A binder at this site had to satisfy a chemically mixed surface, where acidic and basic side chains lay beside aromatic rings and leucines. Covering such a surface strips water from its charged groups, a cost that pairing them with suitable partners can repay. The target was a DUF7718 domain-containing protein from unclassified Elusimicrobiota, possibly a single domain of it, and the binder was a nanobody. All structures and outcomes here came from computational prediction, not measurement, and may not reflect real binding.

Target sequence: MAIKEFLKKLGTLHKDRLRVKIETQKGKVKSFVIQYEAKIDEHWYQIVRYDCAHNYVHRDLIAPDGSKEKKPIFLSTLEQALLYAEQDLEDRWEWYREHFERRKKK

Starting nanobody: EVKLVESGGGLVQPGGSLRLSCAASGSLSRFIFIGWYRQTPGKQRDLVADIDLNGLPDYGDSVKGRFTISRDNTKNTVYLQMNSLKPEDTAVYYCYGLGWGGQKYWGQGTQVTVSS

A model of the two together, with the target as the first chain:
């Protein structure tokens, strides 16, 4: 059982990052968390989280009030689900940030 | 290699409907996400809707409840049904696909104009 944890910067302003935790066993992914975090008004917020809680992979959209909208992710392997999550957040983090900011202003 | 071709744009009155189609030159299974962005002059492209390889959609807030995205794997085509159209929906609509490995595919765009 090996655990790897790290932060990956997004963009060039140092205000956007992925928080990654991956557990492996015998070269296979056993679990993962990938979380997009944004610095807004000098505070870090959790915006989007992918993880394997409750025995399935899901995406949580996290609102400023802490409420969550879950989307289940159905793929045949955790490796594919990890790649799905990585590609989604690397491609769409700006949209997720804007979505969160609009809700925060309410 | 993979090509995305939009159709179905046009001029429509407020409250009207349009259906956009995006035909892919290969299997839709090549895309993690496929759907539409739209762009108005002077602004960046904004996500309208997409659908993942399992048929699960995401919608932008301004179109949720009015637009419906769907896919037909036998025709390798994605549809955007746009109902209750507003002048604010006026834009060029681009089909967009995100492939495995991070490849990005854009269509040529189709104009949607909502005007009385």
């Amino acid at each position: 059982m090996a655990i790897k944890e790290f932060l990956k910067k997004l963009g060039t302003l140092h205000k956007d990052r992925l928080r990654v935790k991956i557990e492996t066993q015998k070269g296979k992914v056993k679990s993962f968390v990938i979380q997009y975090e944004a610095k807004i008004d000098e505070h870090w917020y959790q915006i989007v989280r992918y993880d394997c809680a409750h025995n399935y992979v899901h995406r949580d959209l996290i609102a400023p009030d802490g409420s969550k909208e879950k989307k289940p992710i159905f793929l045949s392997t955790l490796e594919q689900a990890l790649l799905y999550a990585e590609q989604d957040l690397e491609d769409r983090w700006e949209w997720y940030r804007e979505h969160f900011e609009r809700r925060k202003k309410k | 290699e993979v090509k995305l071709v939009e159709s179905g744009g046009g001029l429509v009155q407020p409250g009207g409907s349009l259906r956009l189609s995006c035909a892919a030159s290969g299997s839709l299974s090549r895309f993690i996400f496929i759907g539409w962005y739209r762009q108005t002059p002077g602004k960046q492209r904004d996500l309208v809707a997409d659908i993942d390889l399992n048929g699960l959609p995401d919608y932008g807030d301004s179109v949720k409840g009015r637009f419906t995205i769907s896919r037909d794997n036998t025709k390798n085509t994605v549809y955007l049904q746009m109902n209750s159209l507003k002048p604010e929906d006026t834009a060029v609509y681009y089909c967009y696909g995100l492939g495995w490995g991070g490849q990005k595919y854009w269509g040529q765009g189709t104009q949607v104009t909502v005007s009385s």

Residues are numbered sequentially along each chain, not by an antibody scheme. The site comprised a helical face running from the target's Gln80 to Arg102, with neighbouring strands and a loop. Each candidate was built on, and compared with, the best design so far.

The predicted outcome of D50S and D58S, both in CDR2, was a large loss of binding. The binder's Asp50 had formed a salt bridge with the target's Arg92, and Asp58 had paired with the target's Arg59, Lys71 and Arg92. The candidate had no reliable docked position, plausibly because short, neutral serines could not balance that positive cluster.

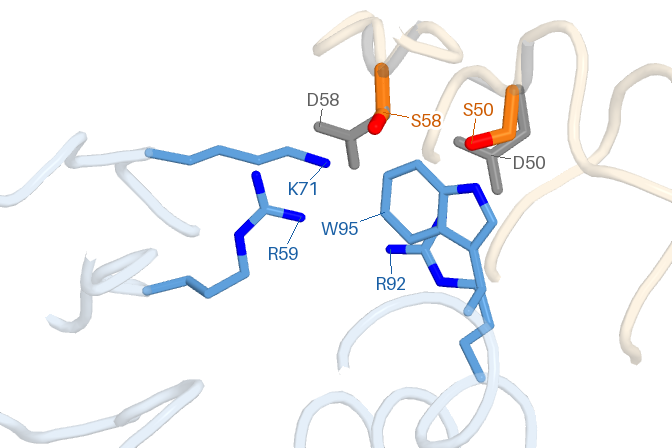
D50S and D58S overlaid on the earlier pose near the target's Arg59, Lys71 and Arg92, with old side chains gray, new ones orange and target residues blue. Throughout, dashed lines are the polar contacts of just the one model drawn; the text counts only contacts that most of the models share.

With Y59R in CDR2 and G101P in CDR3, the binder was expected to hold the target far less firmly. Its Tyr59 had only grazed the target's Trp95, and its Gly101 had only grazed Gln87, yet no convincing complex emerged. Such faint contacts explained little, although proline may have forbidden a backbone shape that glycine allowed.

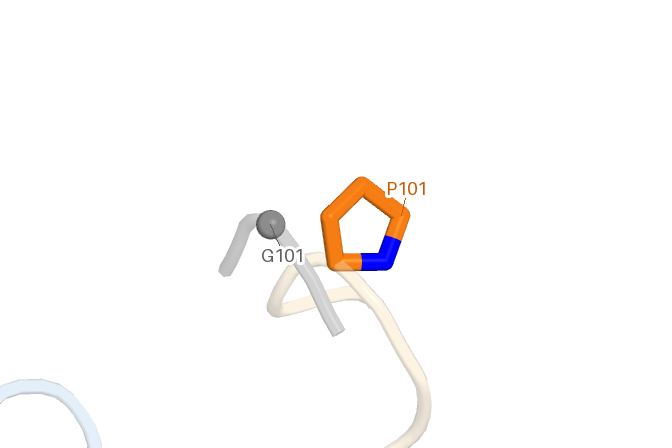
G101P, with no target residue close enough to be drawn.

The CDR2 pair N54W and L56Q fell far short of the best design so far in predicted binding. The binder's Asn54 had rested on the target's Phe74 and hydrogen-bonded to its backbone, while Leu56 had lain against Lys71, Pro72 and Phe74. Docking became uncertain, perhaps because tryptophan crowded the loop or glutamine replaced leucine's nonpolar surface poorly.

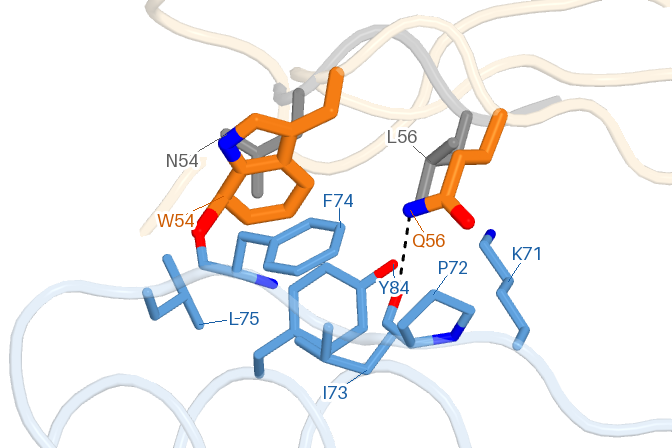
N54W and L56Q beside the target's Lys71, Pro72, Phe74 and Tyr84.

I32Y in CDR1 and D58Y in CDR2 gave what was likely a much poorer binder. Its Ile32 had sat against the target's Tyr84 and Gln87, but the candidate could not be placed with confidence. Asp58's charge had again been removed from the basic cluster, so the tyrosine at 32 could not be judged separately.

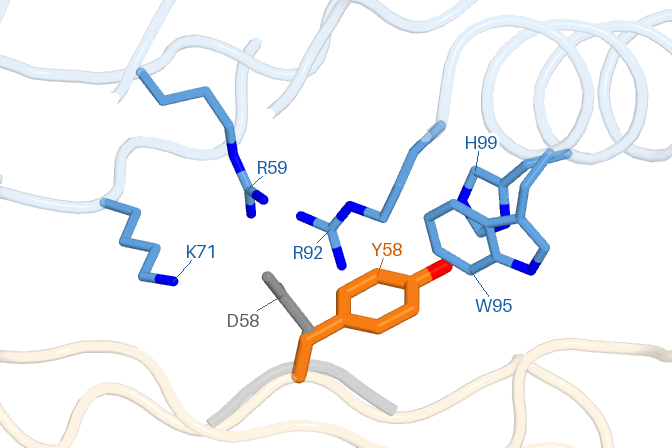
D58Y overlaid on the earlier pose near the target's Arg59, Lys71 and Arg92.

The computed result of G101R and G102V in CDR3 was a steep drop in binding. The binder's Gly102 had made a backbone hydrogen bond to the target's Gln87, whereas Val102 merely leaned on it, and Arg101 found no lasting partner. Elsewhere, the binder's Lys64 gained a salt bridge to Glu69, but Ile32 lost Gln87 and Leu53 lost Tyr84. Adding side chains to this glycine stretch may have disturbed how the loops sat.

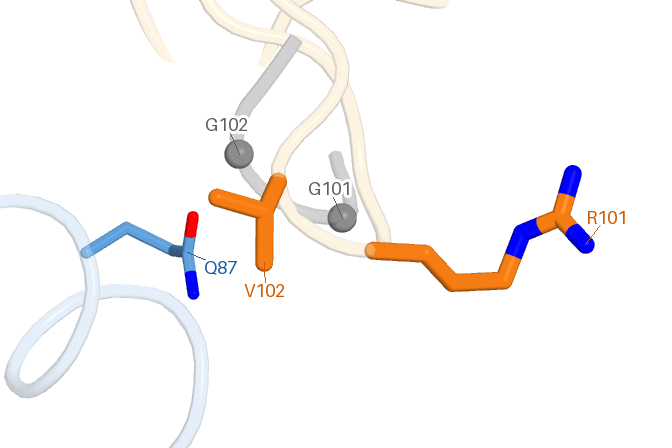
G101R and G102V beside the target's Gln87.

Carrying G101E and G102D, the binder was predicted to grip the target much more weakly. No dependable pose remained in which to check the backbone bond to the target's Gln87. Since acidic replacements fared badly just as arginine and valine had, losing glycine's small size and flexibility seemed a likelier cause than any particular charge.

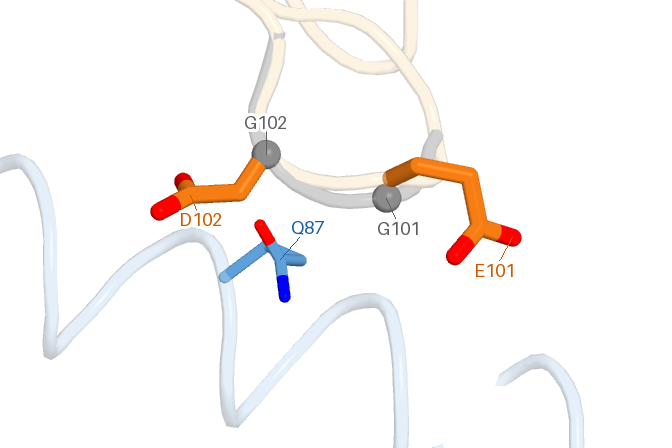
G101E and G102D overlaid on the earlier pose beside the target's Gln87.

The combination of Y59F in CDR2 and L98N in CDR3 underperformed the best design so far in modelled binding. The binder's Leu98 had packed against the target's Gln87 and Asp91, and Asn98 hydrogen-bonded to both instead. The backbones of the binder's Gly99 and Gly101 also bonded to Gln87, while Leu53 lost Tyr84 and Phe59 still just brushed Trp95. New hydrogen bonds may have added little because these groups could already bond to water.

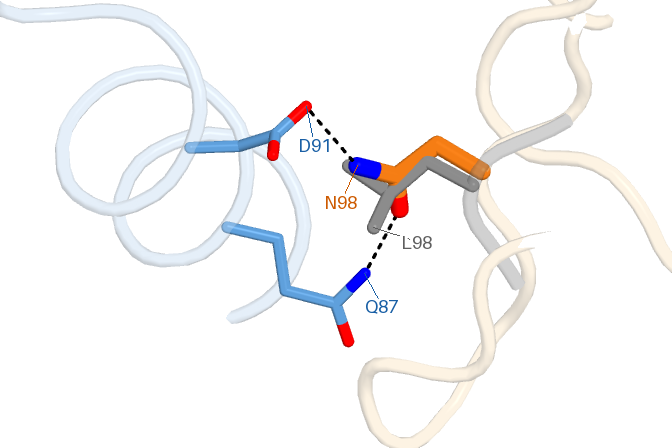
L98N beside the target's Gln87 and Asp91.

D52Q in CDR2 with G101L in CDR3 probably made a far weaker binder. Its Asp52 had formed a salt bridge with the target's Lys71 and had both touched and hydrogen-bonded to Tyr84. The candidate lacked a trustworthy pose. Glutamine's extra length might have spoiled that fit, but Gly101 had also been replaced again.

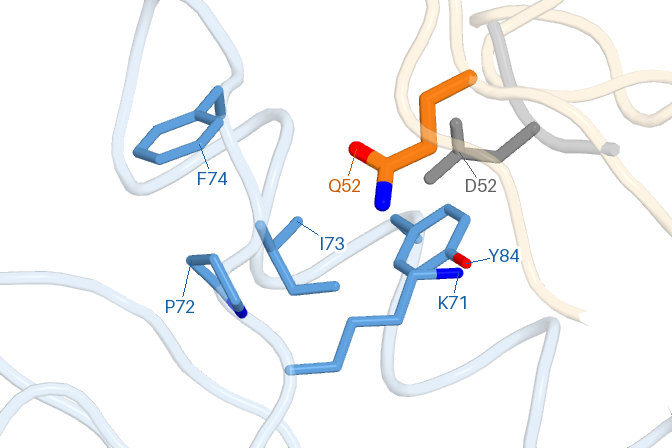
D52Q near the target's Lys71, Phe74 and Tyr84.

The expected effect of L56Y and D58Y in CDR2 was a large loss of binding. Bulky rings replaced the binder's leucine beside the target's Pro72 and its aspartate at the basic cluster, and no clear docking resulted. Aromatic rings can stack against arginine and lysine, but here they apparently could not stand in for a negative charge.

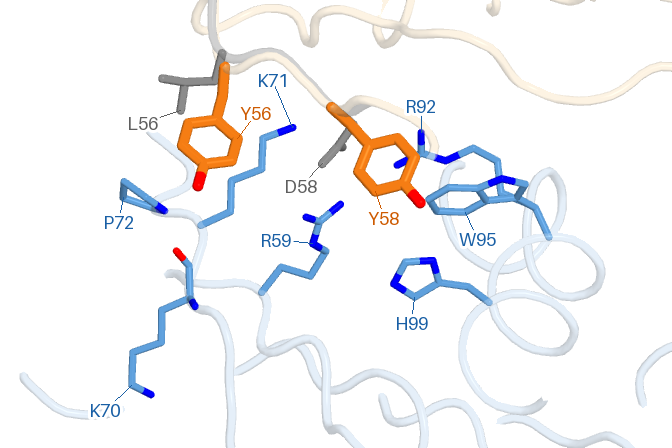
L56Y and D58Y overlaid on the earlier pose near the target's Arg59, Lys71, Pro72 and Arg92.

With Y96L and G101V in CDR3, the binder's predicted hold was far looser. Its Tyr96 had hydrogen-bonded to the target's Asp91, whereas Leu96 had no polar group to offer and made no stable contact. Val101 only skimmed Gln87, as glycine had. Either the lost bond or a stiffer loop could have been responsible.

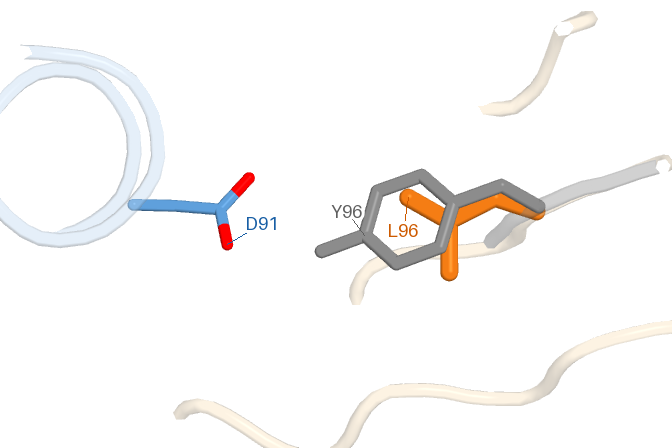
Y96L beside the target's Asp91.

D50R in CDR2 and W100H in CDR3 left predicted binding far below that of the best design so far. The binder's Arg50 gave up the salt bridge to the target's Arg92, which would now repel it, and bonded to Tyr84 instead. Its Trp100 had covered the target's Leu75, Gln80 and Leu83, but the smaller His100 scarcely reached Gln80 and Leu83. The whole binder shifted: Ile32 left Tyr84 and Gln87 for Gln80, Phe33 left Asp88, and Tyr37 met Gln87 and Arg92.

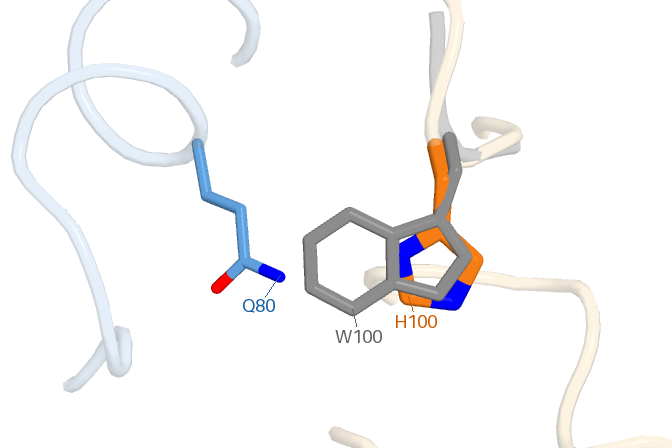
W100H beside the target's Gln80, with the old binder laid onto the new pose.

L56K and D58Q in CDR2 yielded what was likely a much poorer binder, with no well-defined pose. Glutamine removed the charge facing the target's Arg59, Lys71 and Arg92, while lysine added a positive charge where the binder had touched Lys71. Both mutations plausibly worked against the same basic patch.

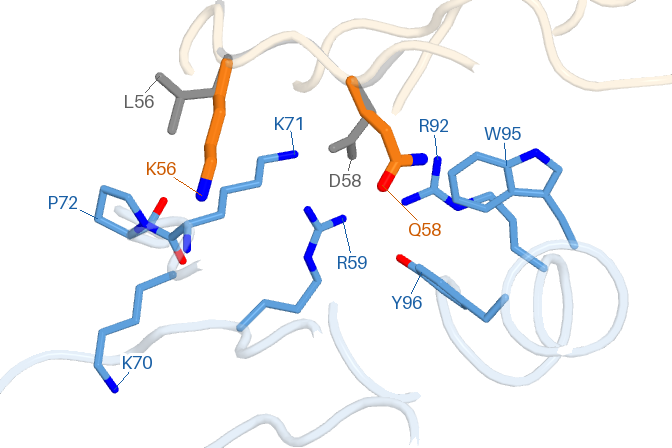
L56K and D58Q overlaid on the earlier pose near the target's Arg59, Lys71 and Arg92.

The predicted outcome of R30I in CDR1 and L53I in CDR2 was a gain in binding, and both were carried forward. The binder's position 30 had no consistent contact before or after, and Ile53 only grazed the target's Leu75, where leucine had packed on Leu75 and Tyr84. In the framework, Lys64 left the like-charged target Arg103 and paired with Glu69, while Asp61 lost its hydrogen bond to His99. That charge relief may have helped, but the contacts did not clearly explain the gain.

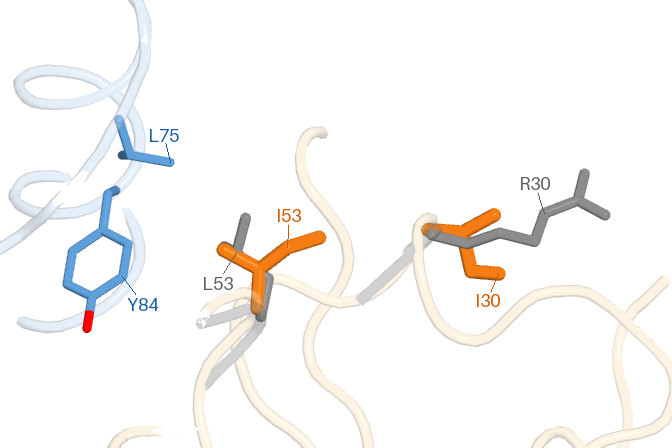
R30I and L53I, with the target's Leu75 and Tyr84.

With N54G in CDR2 and Y96R in CDR3 added, the binder was expected to hold the target more firmly, and this became the best design so far. Its Arg96 turned tyrosine's hydrogen bond with the target's Asp91 into a salt bridge, a plausible source of the gain, though not one tested alone. Gly54 gave up the contacts with Phe74, which were apparently dispensable. The binder's Asp61 regained His99 and switched from Arg103 to Arg102, and its Asp46 no longer sat near the like-charged Glu98.

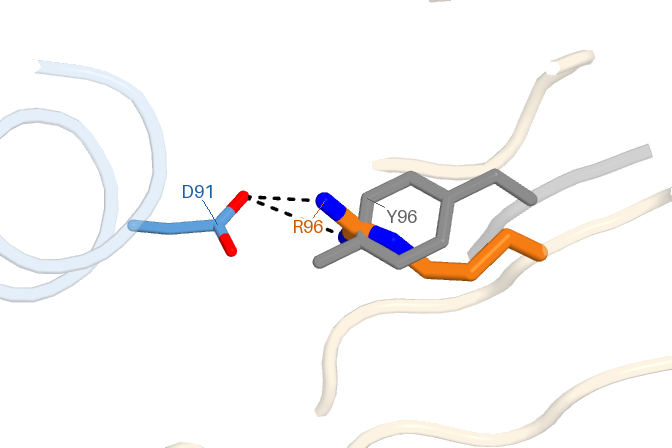
Y96R beside the target's Asp91.

The pair I32W in CDR1 and Y59F in CDR2 trailed the best design so far in computed binding. The binder's Trp32 kept the target's Tyr84 and Gln87 and also reached Leu83, while Phe59 drifted off Trp95. Its Leu56 moved from Lys71 to Pro72 and Phe74, Asp58 lost its salt bridge to Lys71, and Phe33 lost Arg92. The larger ring may have displaced its neighbours, although Y59F had now appeared in two weaker candidates.

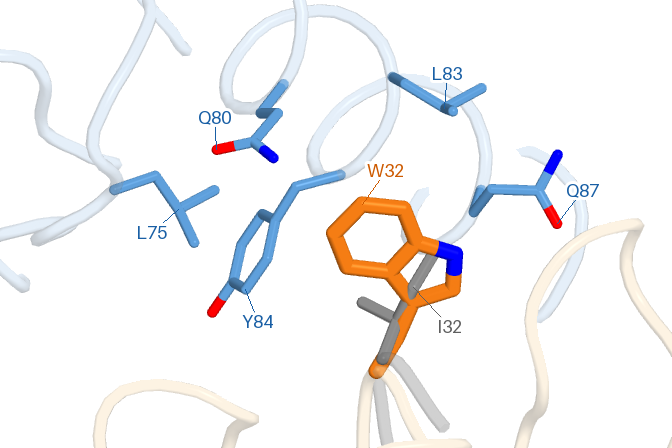
I32W near the target's Leu83, Tyr84 and Gln87.

F33K in CDR1 and W100M in CDR3 produced what was probably a far poorer binder. Its Phe33 had lain across the target's Tyr84, Asp88 and Arg92. Lys33 kept Tyr84 and formed a salt bridge with Asp88, but put a positive charge near Arg92. Met100 retained only Gln80 from tryptophan's footprint of Leu75, Gln80, Leu83 and Tyr84, and the binder's Ile32 and Gly102 both lost Gln87. The new charge pair apparently could not repay the lost aromatic packing.

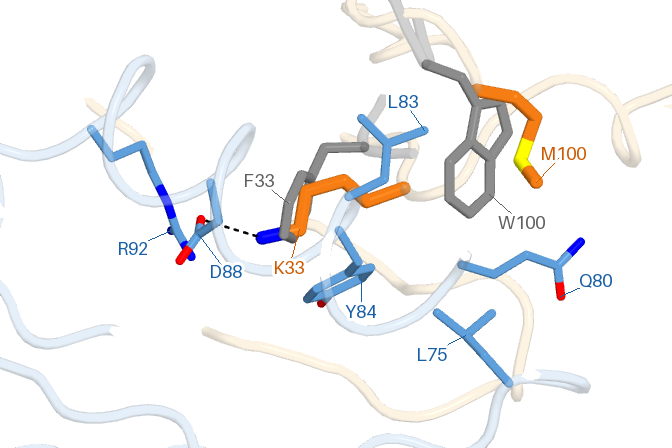
F33K and W100M near the target's Gln80, Tyr84, Asp88 and Arg92.

The best design overall carried R30I, L53I, N54G and Y96R. It was predicted to bind far better than the starting nanobody, with a confidently modelled interface.

Final nanobody: EVKLVESGGGLVQPGGSLRLSCAASGSLSIFIFIGWYRQTPGKQRDLVADIDIGGLPDYGDSVKGRFTISRDNTKNTVYLQMNSLKPEDTAVYYCRGLGWGGQKYWGQGTQVTVSS

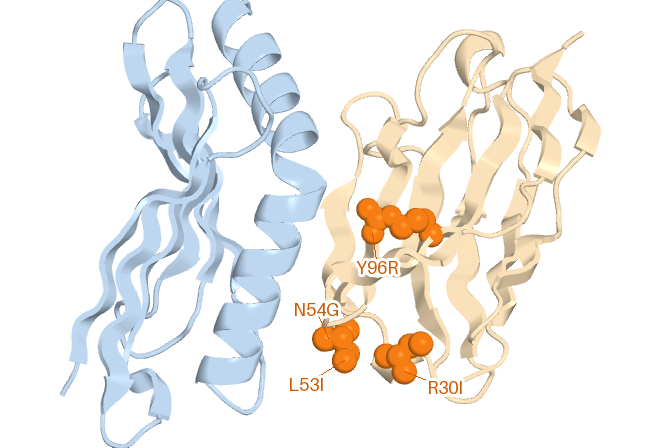
The final complex, with the target pale blue, the binder pale orange and side chains that differ from the start as orange spheres.

Because mutations always came in pairs, the lessons for single positions remained inferences. The predictions favored aspartates at binder positions 50 and 58, facing the target's basic cluster of Arg59, Lys71 and Arg92, and positive partners for its Asp91, supplied by Arg96 and Lys104. They favored a broad aromatic at 100, covering the target's Leu75, Gln80, Leu83 and Tyr84, and another at 33. Around these, the binder's nonpolar Ile32 and Leu98 met Gln87, Leu56 met Lys71, Leu47 met Trp95, and Asp52 hydrogen-bonded to Tyr84. Glycines were preferred at 101 and 102, the latter bonding to Gln87 through its backbone. The predictions argued against neutralizing the acidic CDR2 positions, bringing positive charge near the basic cluster, shrinking Trp100, enlarging Ile32 or adding side chains to those glycines.